Designing an antibody against a bacterial DUF3768 domain-containing protein

How can an antibody cover exposed greasy side chains without stranding the charges among them? This site on a bacterial DUF3768 domain-containing protein is largely helical and mixes hydrophobic residues, which favour burial, with charged ones, which need water or a polar partner.

The target sequence is MTSPTPPSSLSRLAEQNDAFRKGLPDSPALKGQRVHTRGVDAFGLEIVLDIWARVRRFDQFTDGNDPHGEHDFGSFVHPVAGKIFWKIDYYDRDYHMGSDDPCDPDQTRRVLTVLLAEEY

The starting antibody Fv is VH: QVQLVQSGAEVKKPGSSVKVSCKASGGTFDDLYMHWVRQAPGQGLEWMGIIAHSILFAYYNQRFKGRVTITADESTSTAYMELSSLRSEDTAVYYCARNNGEEGGKLLMDVWGQGTLVTVSS VL: DIVMTQTPLSLSVTPGQPASISCRSSQSQPRFGNKYKYHWYLQKPGQSPQLLIYEVSKRASGVPDRFSGSGSGTDFTLKISRVEAEDVGVYYCMQDNVTPWTFGQGTKLEIK

Backbone model:
């Protein structure tokens, strides 16, 4: 059974961002970096890994936090670390400027950043 | 019960690389937290790093800075440790280890592989 | 790095007698709302390490009740109330509170 034609660029973008954030098996074609701040790192490895697990399984997108439906930002409260933000930014191949077409994985490099709310 | 089976012994020349595999059975790959620990002959245990494959996260002991890479392949439930720029001091038995379940936390090294001897002869 | 210092480095024990191994952490760093992250492993001759005690005092599954752990701050102790022949091997304490995670240098237990 063939997949249907992809919907709008926005819907494809959200799917790509979800795949990149979740580390799904088909995400290796989506190039980029996944990083966290020194403030997050300071909690120690056990807490850092729990924060990343919660980022991976995040699914609470609302009109308030995701007004364009891109799935490129989210927040949650961690029981130890407090309020956590995560975001995906789109860069060109050299990480110098923004991507001209975020939906094109060949020219786009994603940077997923996990940070404390106070670092935003 | 989780079981870990490692690849066989290797003999390497200085300056080369080695890649040791560790296949898990009896657990799910999306919960895979896998540590690597080594033991030089007659010596103690040295933690090398961990992979949390489900979140594409690896963390390394800085003593191995730039020389160790820990990866995993979900389709085969196998983790890998690659150590590059080998020296005679890297002669050791290399172990993989992970938790057996949620009891004691996800990071506890409860189940260990049988070990892989890597000999670096100069 | 946190240095875990074990004493003694070797023990020779008559079967049926008690044994005690001490472990000292070079630095105590409490975790956020968590218990101490200190553990004990046994490596029997020719075998991989096996977990004996986790979180200072909790026995791993299948570990006999003659093994016990205690401690606080920087000082931790593993006790064997009555040593048996199967207890021979090298005992390691270990911390997973501060990266890199580190082991003590080991205590070899032998039967007299």
């Amino acid at each position: 059974m063939t997949s249907p034609t992809p919907p709008s660029s926005l819907s494809r973008l959200a799917e790509q961002n979800d795949a990149f954030r979740k580390g799904l098996p088909d995400s290796p074609a989506l190039k980029g970096q996944r990083v966290h701040t020194r403030g997050v790192d300071a909690f120690g490895l056990e807490i850092v890994l729990d924060i990343w697990a919660r980022v991976r399984r995040f699914d609470q997108f609302t009109d308030g936090n995701d007004p364009h439906g891109e799935h490129d930002f989210g927040s949650f409260v961690h029981p130890v670390a407090g309020k956590i933000f995560w975001k995906i930014d789109y860069y060109d191949r050299d990480y110098h400027m923004g991507s001209d077409d975020p939906c094109d994985p060949d020219q786009t490099r994603r940077v997923l950043t996990v940070l404390l709310a106070e670092e935003y | 019960q989780v079981q870990l089976v490692q690849s066989g012994a290797e003999v390497k020349k200085p300056g080369s690389s080695v890649k040791v595999s560790c296949k898990a059975s009896g657990g799910t790959f999306d919960d895979l937290y896998m540590h690597w620990v080594r033991q030089a002959p007659g010596q103690g245990l040295e933690w090398m790093g961990i992979i949390a494959h489900s979140i594409l996260f690896a963390y390394y002991n800085q003593r191995f800075k730039g020389r160790v890479t820990i990866t995993a392949d979900e389709s085969t439930s196998t983790a890998y440790m690659e150590l590059s720029s080998l020296r005679s001091e890297d002669t050791a038995v290399y172990y993989c280890a992970r938790n057996n379940g949620e009891e004691g936390g996800k990071l506890l090294m409860d189940v260990w592989g049988q070990g892989t001897l890597v000999t670096v002869s100069s | 790095d946190i240095v875990m210092t074990q004493t003694p480095l070797s023990l020779s024990v008559t079967p049926g007698q008690p044994a005690s191994i001490s472990c000292r952490s070079s630095q105590s760093q409490p975790r956020f709302g968590n218990k101490y992250k200190y553990h004990w492993y046994l490596q029997k001759p020719g075998q991989s390490p096996q977990l004996l005690i986790y979180e200072v005092s909790k026995r791993a599954s299948g570990v006999p009740d003659r093994f016990s752990g205690s401690g606080s701050g920087t000082d931790f102790t593993l006790k064997i109330s009555r040593v048996e022949a199967e207890d021979v091997g090298v005992y390691y304490c270990m911390q997973d509170n501060v990266t890199p995670w580190t082991f003590g240098q080991g205590t070899k237990l032998e039967i007299k």

All structures and outcomes here are computed, and none has been measured in an experiment. Antibody residues are marked VH or VL, and numbering runs sequentially along each chain.

Does changing VH Ile55 to Met and VL Thr99 to Ile favour binding? It is predicted to disfavour it. In the starting design, VH Ile55 lies against target Leu49, Trp52 and Arg56, and VL Thr99 against target Leu45. The mutant cannot be placed reliably, so the cause is unclear.

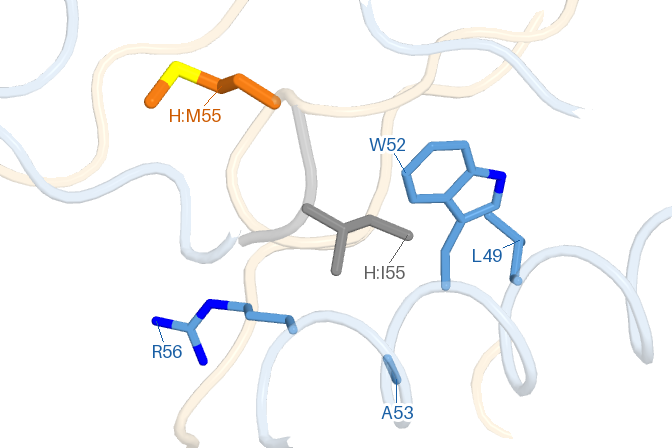
VH Ile55 to Met is overlaid on the earlier pose near target Leu49, Trp52, Ala53 and Arg56, with the old side chain gray, the new orange and the target blue. Dashes in these pictures mark polar contacts in a single prediction; the description keeps to bonds found in a majority of the models.

Is binding impaired by VH Leu56 to His with VH Phe57 to Glu? Yes, the prediction is weaker binding. VH Leu56 meets target Gly23 and Arg34, while VH Phe57 nestles among target His36, Leu45, Val48, Leu49 and Trp52. No dependable pose emerges, but burying a carboxylate in that greasy patch is probably costly.

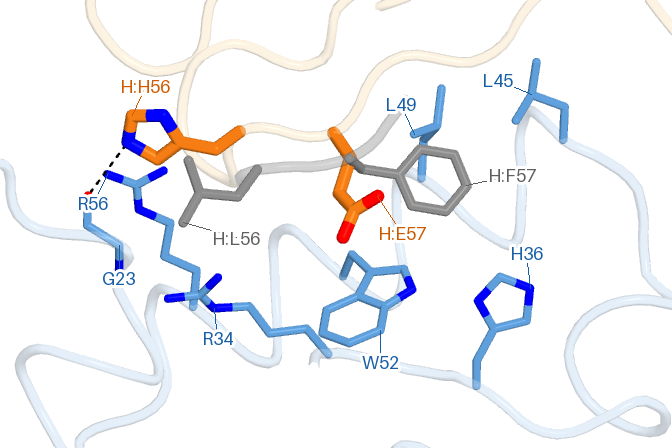
VH Leu56 to His and Phe57 to Glu appear with target Gly23, Arg34, His36, Leu45, Leu49 and Trp52.

Are VL Arg31 to Asn and VL Phe32 to Tyr likely to hurt the interaction? No, it is expected to stay about the same. Neither residue at VL 31 holds a contact, and the tyrosine keeps target Phe43 while losing Val80. The starting design stays.

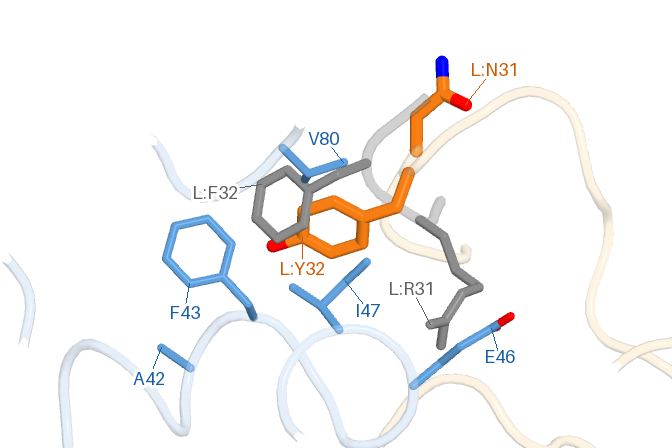
VL Arg31 to Asn and Phe32 to Tyr appear near target Phe43, Ile47 and Val80.

Should VH Ile55 to Leu and VL Trp101 to Pro go forward? Yes, they boost predicted binding and give the best design so far. The leucine keeps target Leu49 and trades Trp52 and Arg56 for Ala53. VL positions 99 and 101 lose steady contact with target Leu45, but VH Tyr59 now reaches target His36 and hydrogen-bonds to Asp41. Removing the bulky tryptophan may let the interface resettle, though neither change is tested alone.

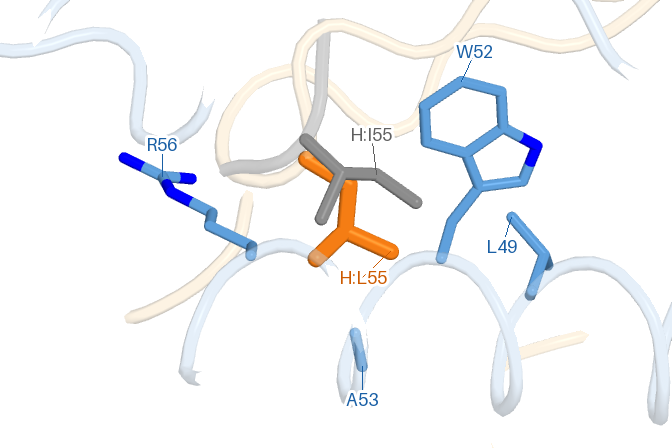
VH Ile55 to Leu appears with target Leu49, Trp52, Ala53 and Arg56.

Do VH Leu55 to Arg and VL Phe32 to Tyr favour or disfavour binding? They disfavour it in the model. The arginine leaves target Leu49 and Ala53 and only grazes Pro25, while VH Ser54 loses its backbone hydrogen bond to target Arg56. The tyrosine keeps target Phe43 and adds Val80, so charge at a hydrophobic position is the likelier problem.

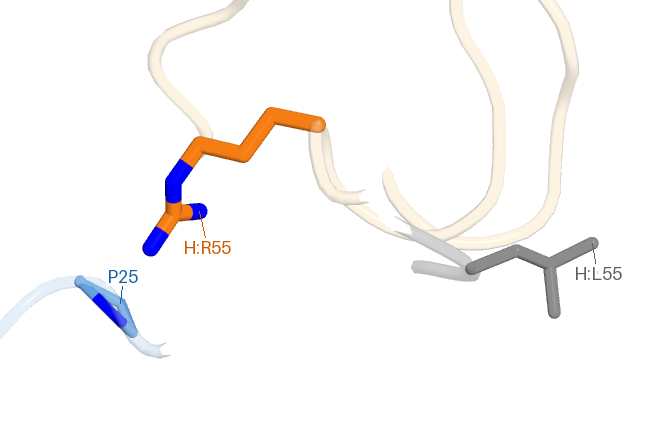
VH Leu55 to Arg appears near target Pro25, with the old binder overlaid on the new pose.

Does binding suffer from VH Leu56 to Ala with VL Phe32 to Tyr? No, predicted binding is roughly preserved, though neither change is kept. The alanine gives up target Arg34 and merely brushes Lys22, Gly23 and Arg56. The tyrosine lets go of target Phe43, and VH Phe57 of target Leu45. The contacts do not explain this tolerance.

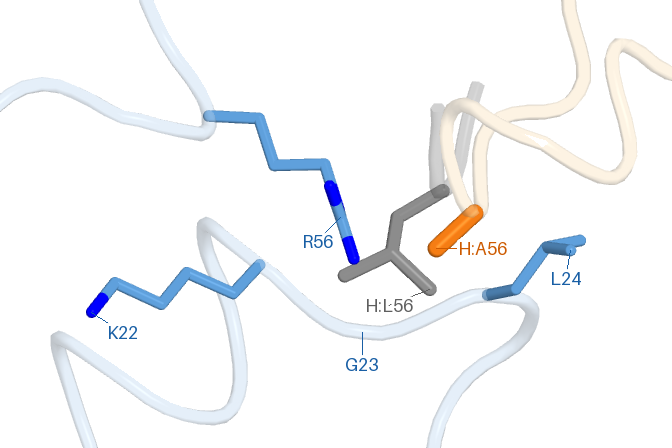
VH Leu56 to Ala appears in an overlay with target Lys22, Gly23, Leu24 and Arg56.

Would VH Ser54 to Gly and VL Phe32 to Arg hurt the interaction? Yes, they are expected to. Glycine retains the backbone hydrogen bond to target Arg56, but arginine only skims target Phe43, and VH Phe57 loses target Leu45. Lost aromatic packing plausibly contributes.

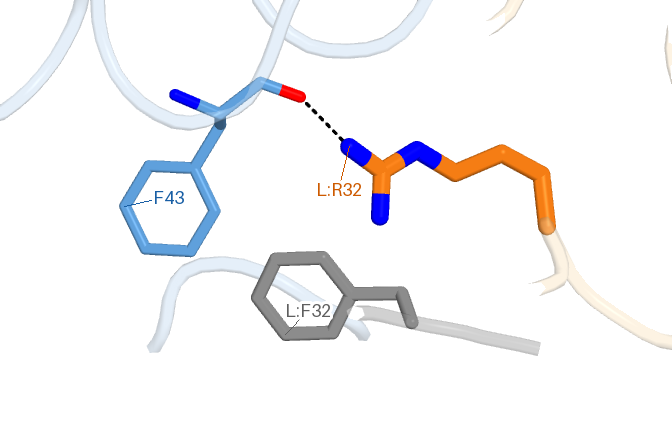
VL Phe32 to Arg appears in an overlay beside target Phe43.

Do VL Lys37 to Arg and VL Val98 to Leu belong in affinity maturation? Yes, computed binding improves, and both are kept. The arginine preserves the salt bridge to target Glu46 and also rests against that residue, while VL Lys35 forms its own bridge to it. The leucine lightly meets target Ala42 and Gly44, and VH Trp47 gains target Leu45. Better pairing of the acid may be the reason.

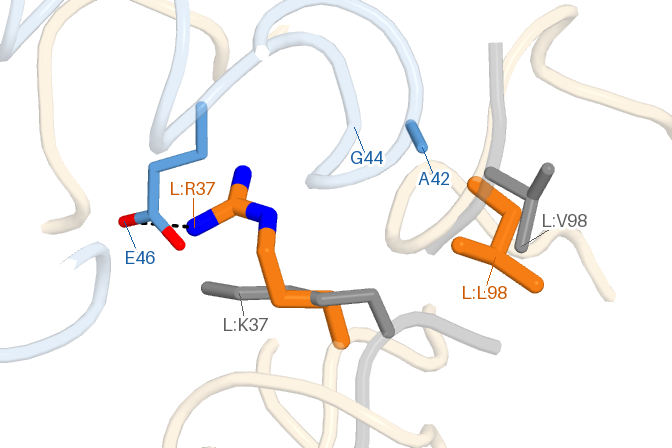
VL Lys37 to Arg and Val98 to Leu appear with target Ala42, Gly44 and Glu46.

Is binding favoured by VL Arg31 to Tyr with VL Arg37 to His? No, it is predicted to weaken. Histidine, mostly neutral, offers target Glu46 a hydrogen bond in place of a salt bridge, probably a poor trade. VL 31 also loses a faint contact with target Ala42, and VH Phe57 leaves target Leu45.

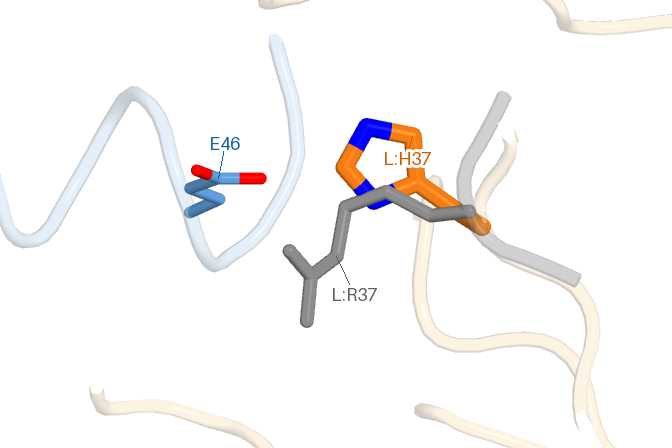
VL Arg37 to His appears beside target Glu46.

Do VL Phe32 to Tyr and VL Ala60 to Phe impair binding? No, modelled binding is about the same, and the best design so far stands. Either ring at VL 32 lies against target Ala42 and Phe43, while VL 60 has no lasting contact before or after.

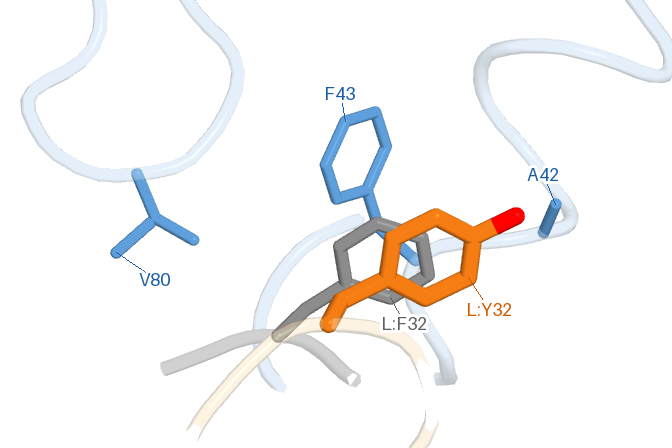
VL Phe32 to Tyr appears with target Ala42, Phe43 and Val80.

Is the interaction likely to suffer from VH Ser54 to Thr with VL Arg37 to Ala? Yes, the predicted loss is large. Alanine cannot bridge to target Glu46, and VH 54 loses its hydrogen bond to target Arg56. The antibody shifts, with VH Leu56 leaving target Gly23 and Arg34 to bond with Arg56 instead. The missing charge is a likely cause, although threonine may contribute.

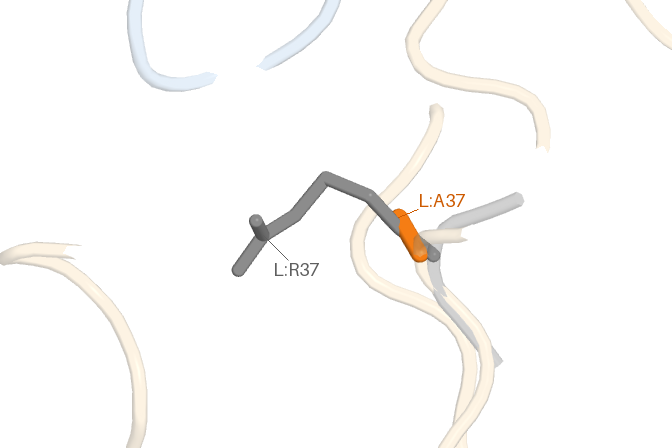
VL Arg37 to Ala appears with the old binder overlaid on the new pose.

Should VH Leu56 to Ala and VL Asn97 to Val be adopted? No, they undermine predicted binding. Alanine keeps target Gly23 but loses Arg34, and valine loses a glancing contact with target Leu45. Packing also thins between VH Phe57 and target Leu45 and Val48, and between VL Arg37 and target Glu46. Since the alanine is tolerated in an earlier mutant, suspicion leans toward valine.

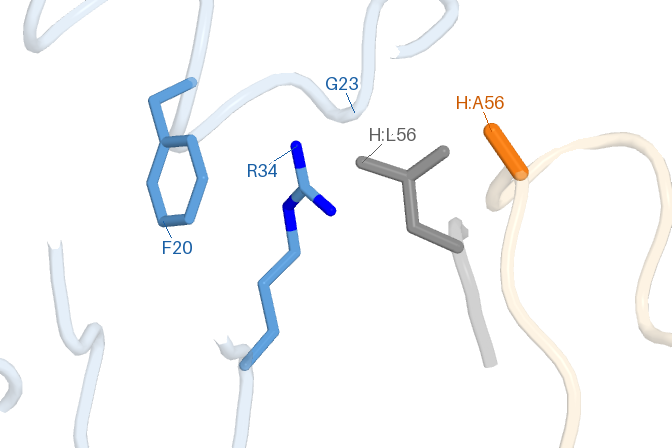
VH Leu56 to Ala appears with target Phe20, Gly23 and Arg34.

Do VL Arg37 to Lys and VL Thr99 to Ala favour binding? They strongly disfavour it in the prediction. Lysine still bridges to target Glu46, but arginine's packing and the VL Lys35 bridge disappear. Alanine sits more firmly against target Gly44 and Leu45, while VH Phe57 loses that leucine. Charge alone may be insufficient at VL 37, though losing threonine's hydroxyl could also matter.

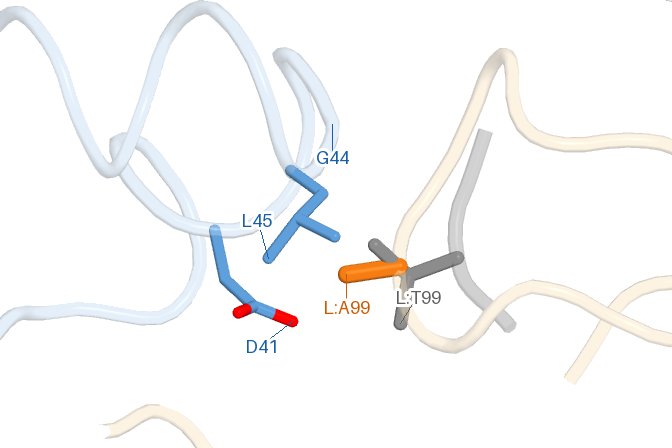
VL Thr99 to Ala appears with target Asp41, Gly44 and Leu45.

Is binding impaired by VL Gln29 to Leu with VL Gly33 to Tyr? Not at all; it is predicted to strengthen, and both changes are kept. Where glycine hardly reaches target Val80, tyrosine spreads over Glu46, Ile47 and Val80. VL 29 has no stable contact either way, so the newly covered surface is the likelier explanation.

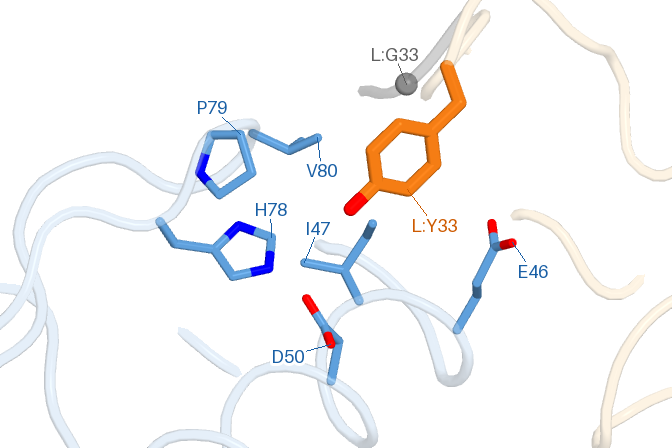
VL Gly33 to Tyr appears in an overlay with target Glu46, Ile47, Asp50 and Val80.

Are VH Ser54 to Tyr and VL Pro30 to Leu likely to hurt the interaction? Yes, the computed interaction weakens. The backbone hydrogen bond from VH 54 to target Arg56 persists, and neither residue at VL 30 engages the target, so contacts offer no explanation. Proline may help shape its loop.

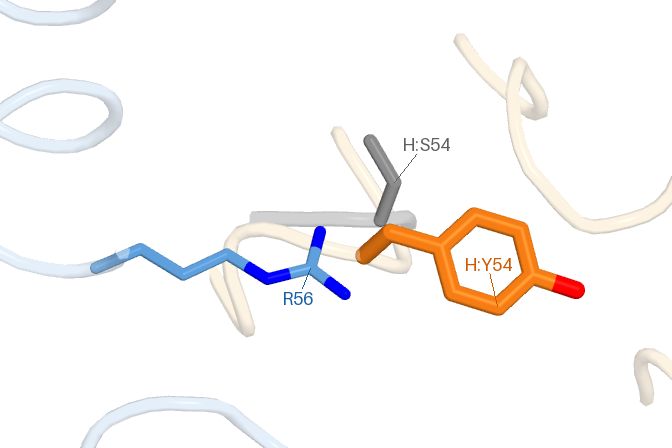
VH Ser54 to Tyr appears beside target Arg56.

Should VH Ile50 to Leu and VH Leu55 to Met go forward? No, they reduce expected binding. VH 50 still meets target Leu45, but methionine trades target Leu49 for Trp52 and Arg56 while keeping Ala53. VH Phe57 loses target Leu45, and VL Tyr33 gains a hydrogen bond to target Asp50. Flexible methionine may fit less well, though the contacts are mixed.

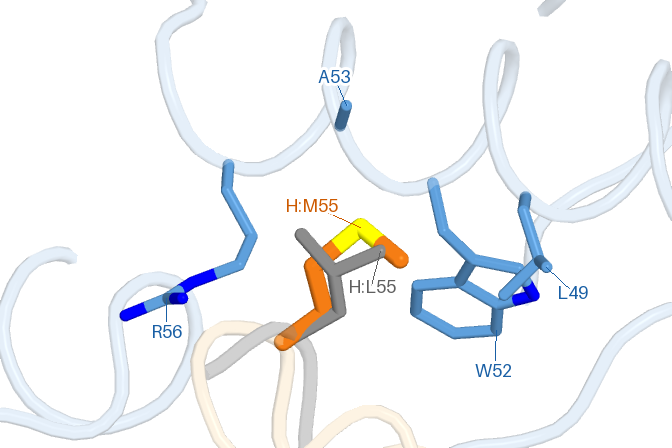
VH Leu55 to Met appears with target Leu49, Trp52, Ala53 and Arg56.

Do VH Ser54 to Tyr and VH Ala58 to Thr favour or disfavour binding? They are predicted to favour it, and both are kept. The backbone bond to target Arg56 remains, VH 58 still has no lasting contact, and VH Leu55 and Leu107 lose target Leu49, so the contacts leave the gain unexplained. The same tyrosine fares worse alongside VL Pro30 to Leu, suggesting that its companion change matters.

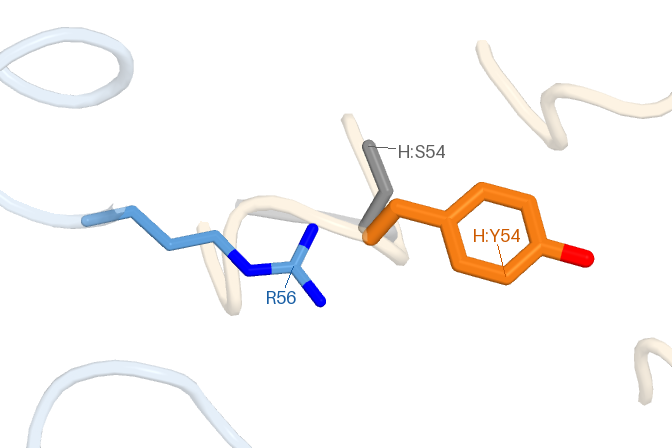
VH Ser54 to Tyr is shown with target Arg56.

This mutant is the best overall, with predicted binding far better than at the start. Its sequence is VH: QVQLVQSGAEVKKPGSSVKVSCKASGGTFDDLYMHWVRQAPGQGLEWMGIIAHYLLFTYYNQRFKGRVTITADESTSTAYMELSSLRSEDTAVYYCARNNGEEGGKLLMDVWGQGTLVTVSS VL: DIVMTQTPLSLSVTPGQPASISCRSSQSLPRFYNKYRYHWYLQKPGQSPQLLIYEVSKRASGVPDRFSGSGSGTDFTLKISRVEAEDVGVYYCMQDNLTPPTFGQGTKLEIK

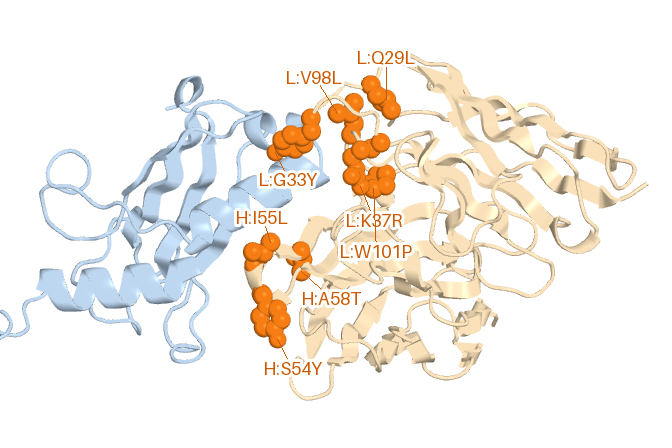
The whole complex shows the target in pale blue and the binder in pale orange, with side chains that differ from the start as orange spheres.

What does this target want from a binder? The predictions favour hydrophobic cover around target Leu45, Val48, Leu49 and Trp52, centred on VH Phe57, with leucine at VH 55 and VH Tyr59 hydrogen-bonding to target Asp41. They favour VL Arg37 and Lys35 around target Glu46, and aromatic rings at VL 32 and 33 over target Phe43, Ile47 and Val80. In the best design, VL Pro101 rests against target Leu45 and VL Thr99 hydrogen-bonds to that residue's backbone. Serine, glycine and tyrosine at VH 54 all allow the backbone bond to target Arg56.

The predictions disfavour mutants that put charge at VH 55, VH 57 or VL 32, place methionine at VH 55, or replace VL Arg37 or Thr99. Because the changes come in pairs, each single-position preference remains an inference.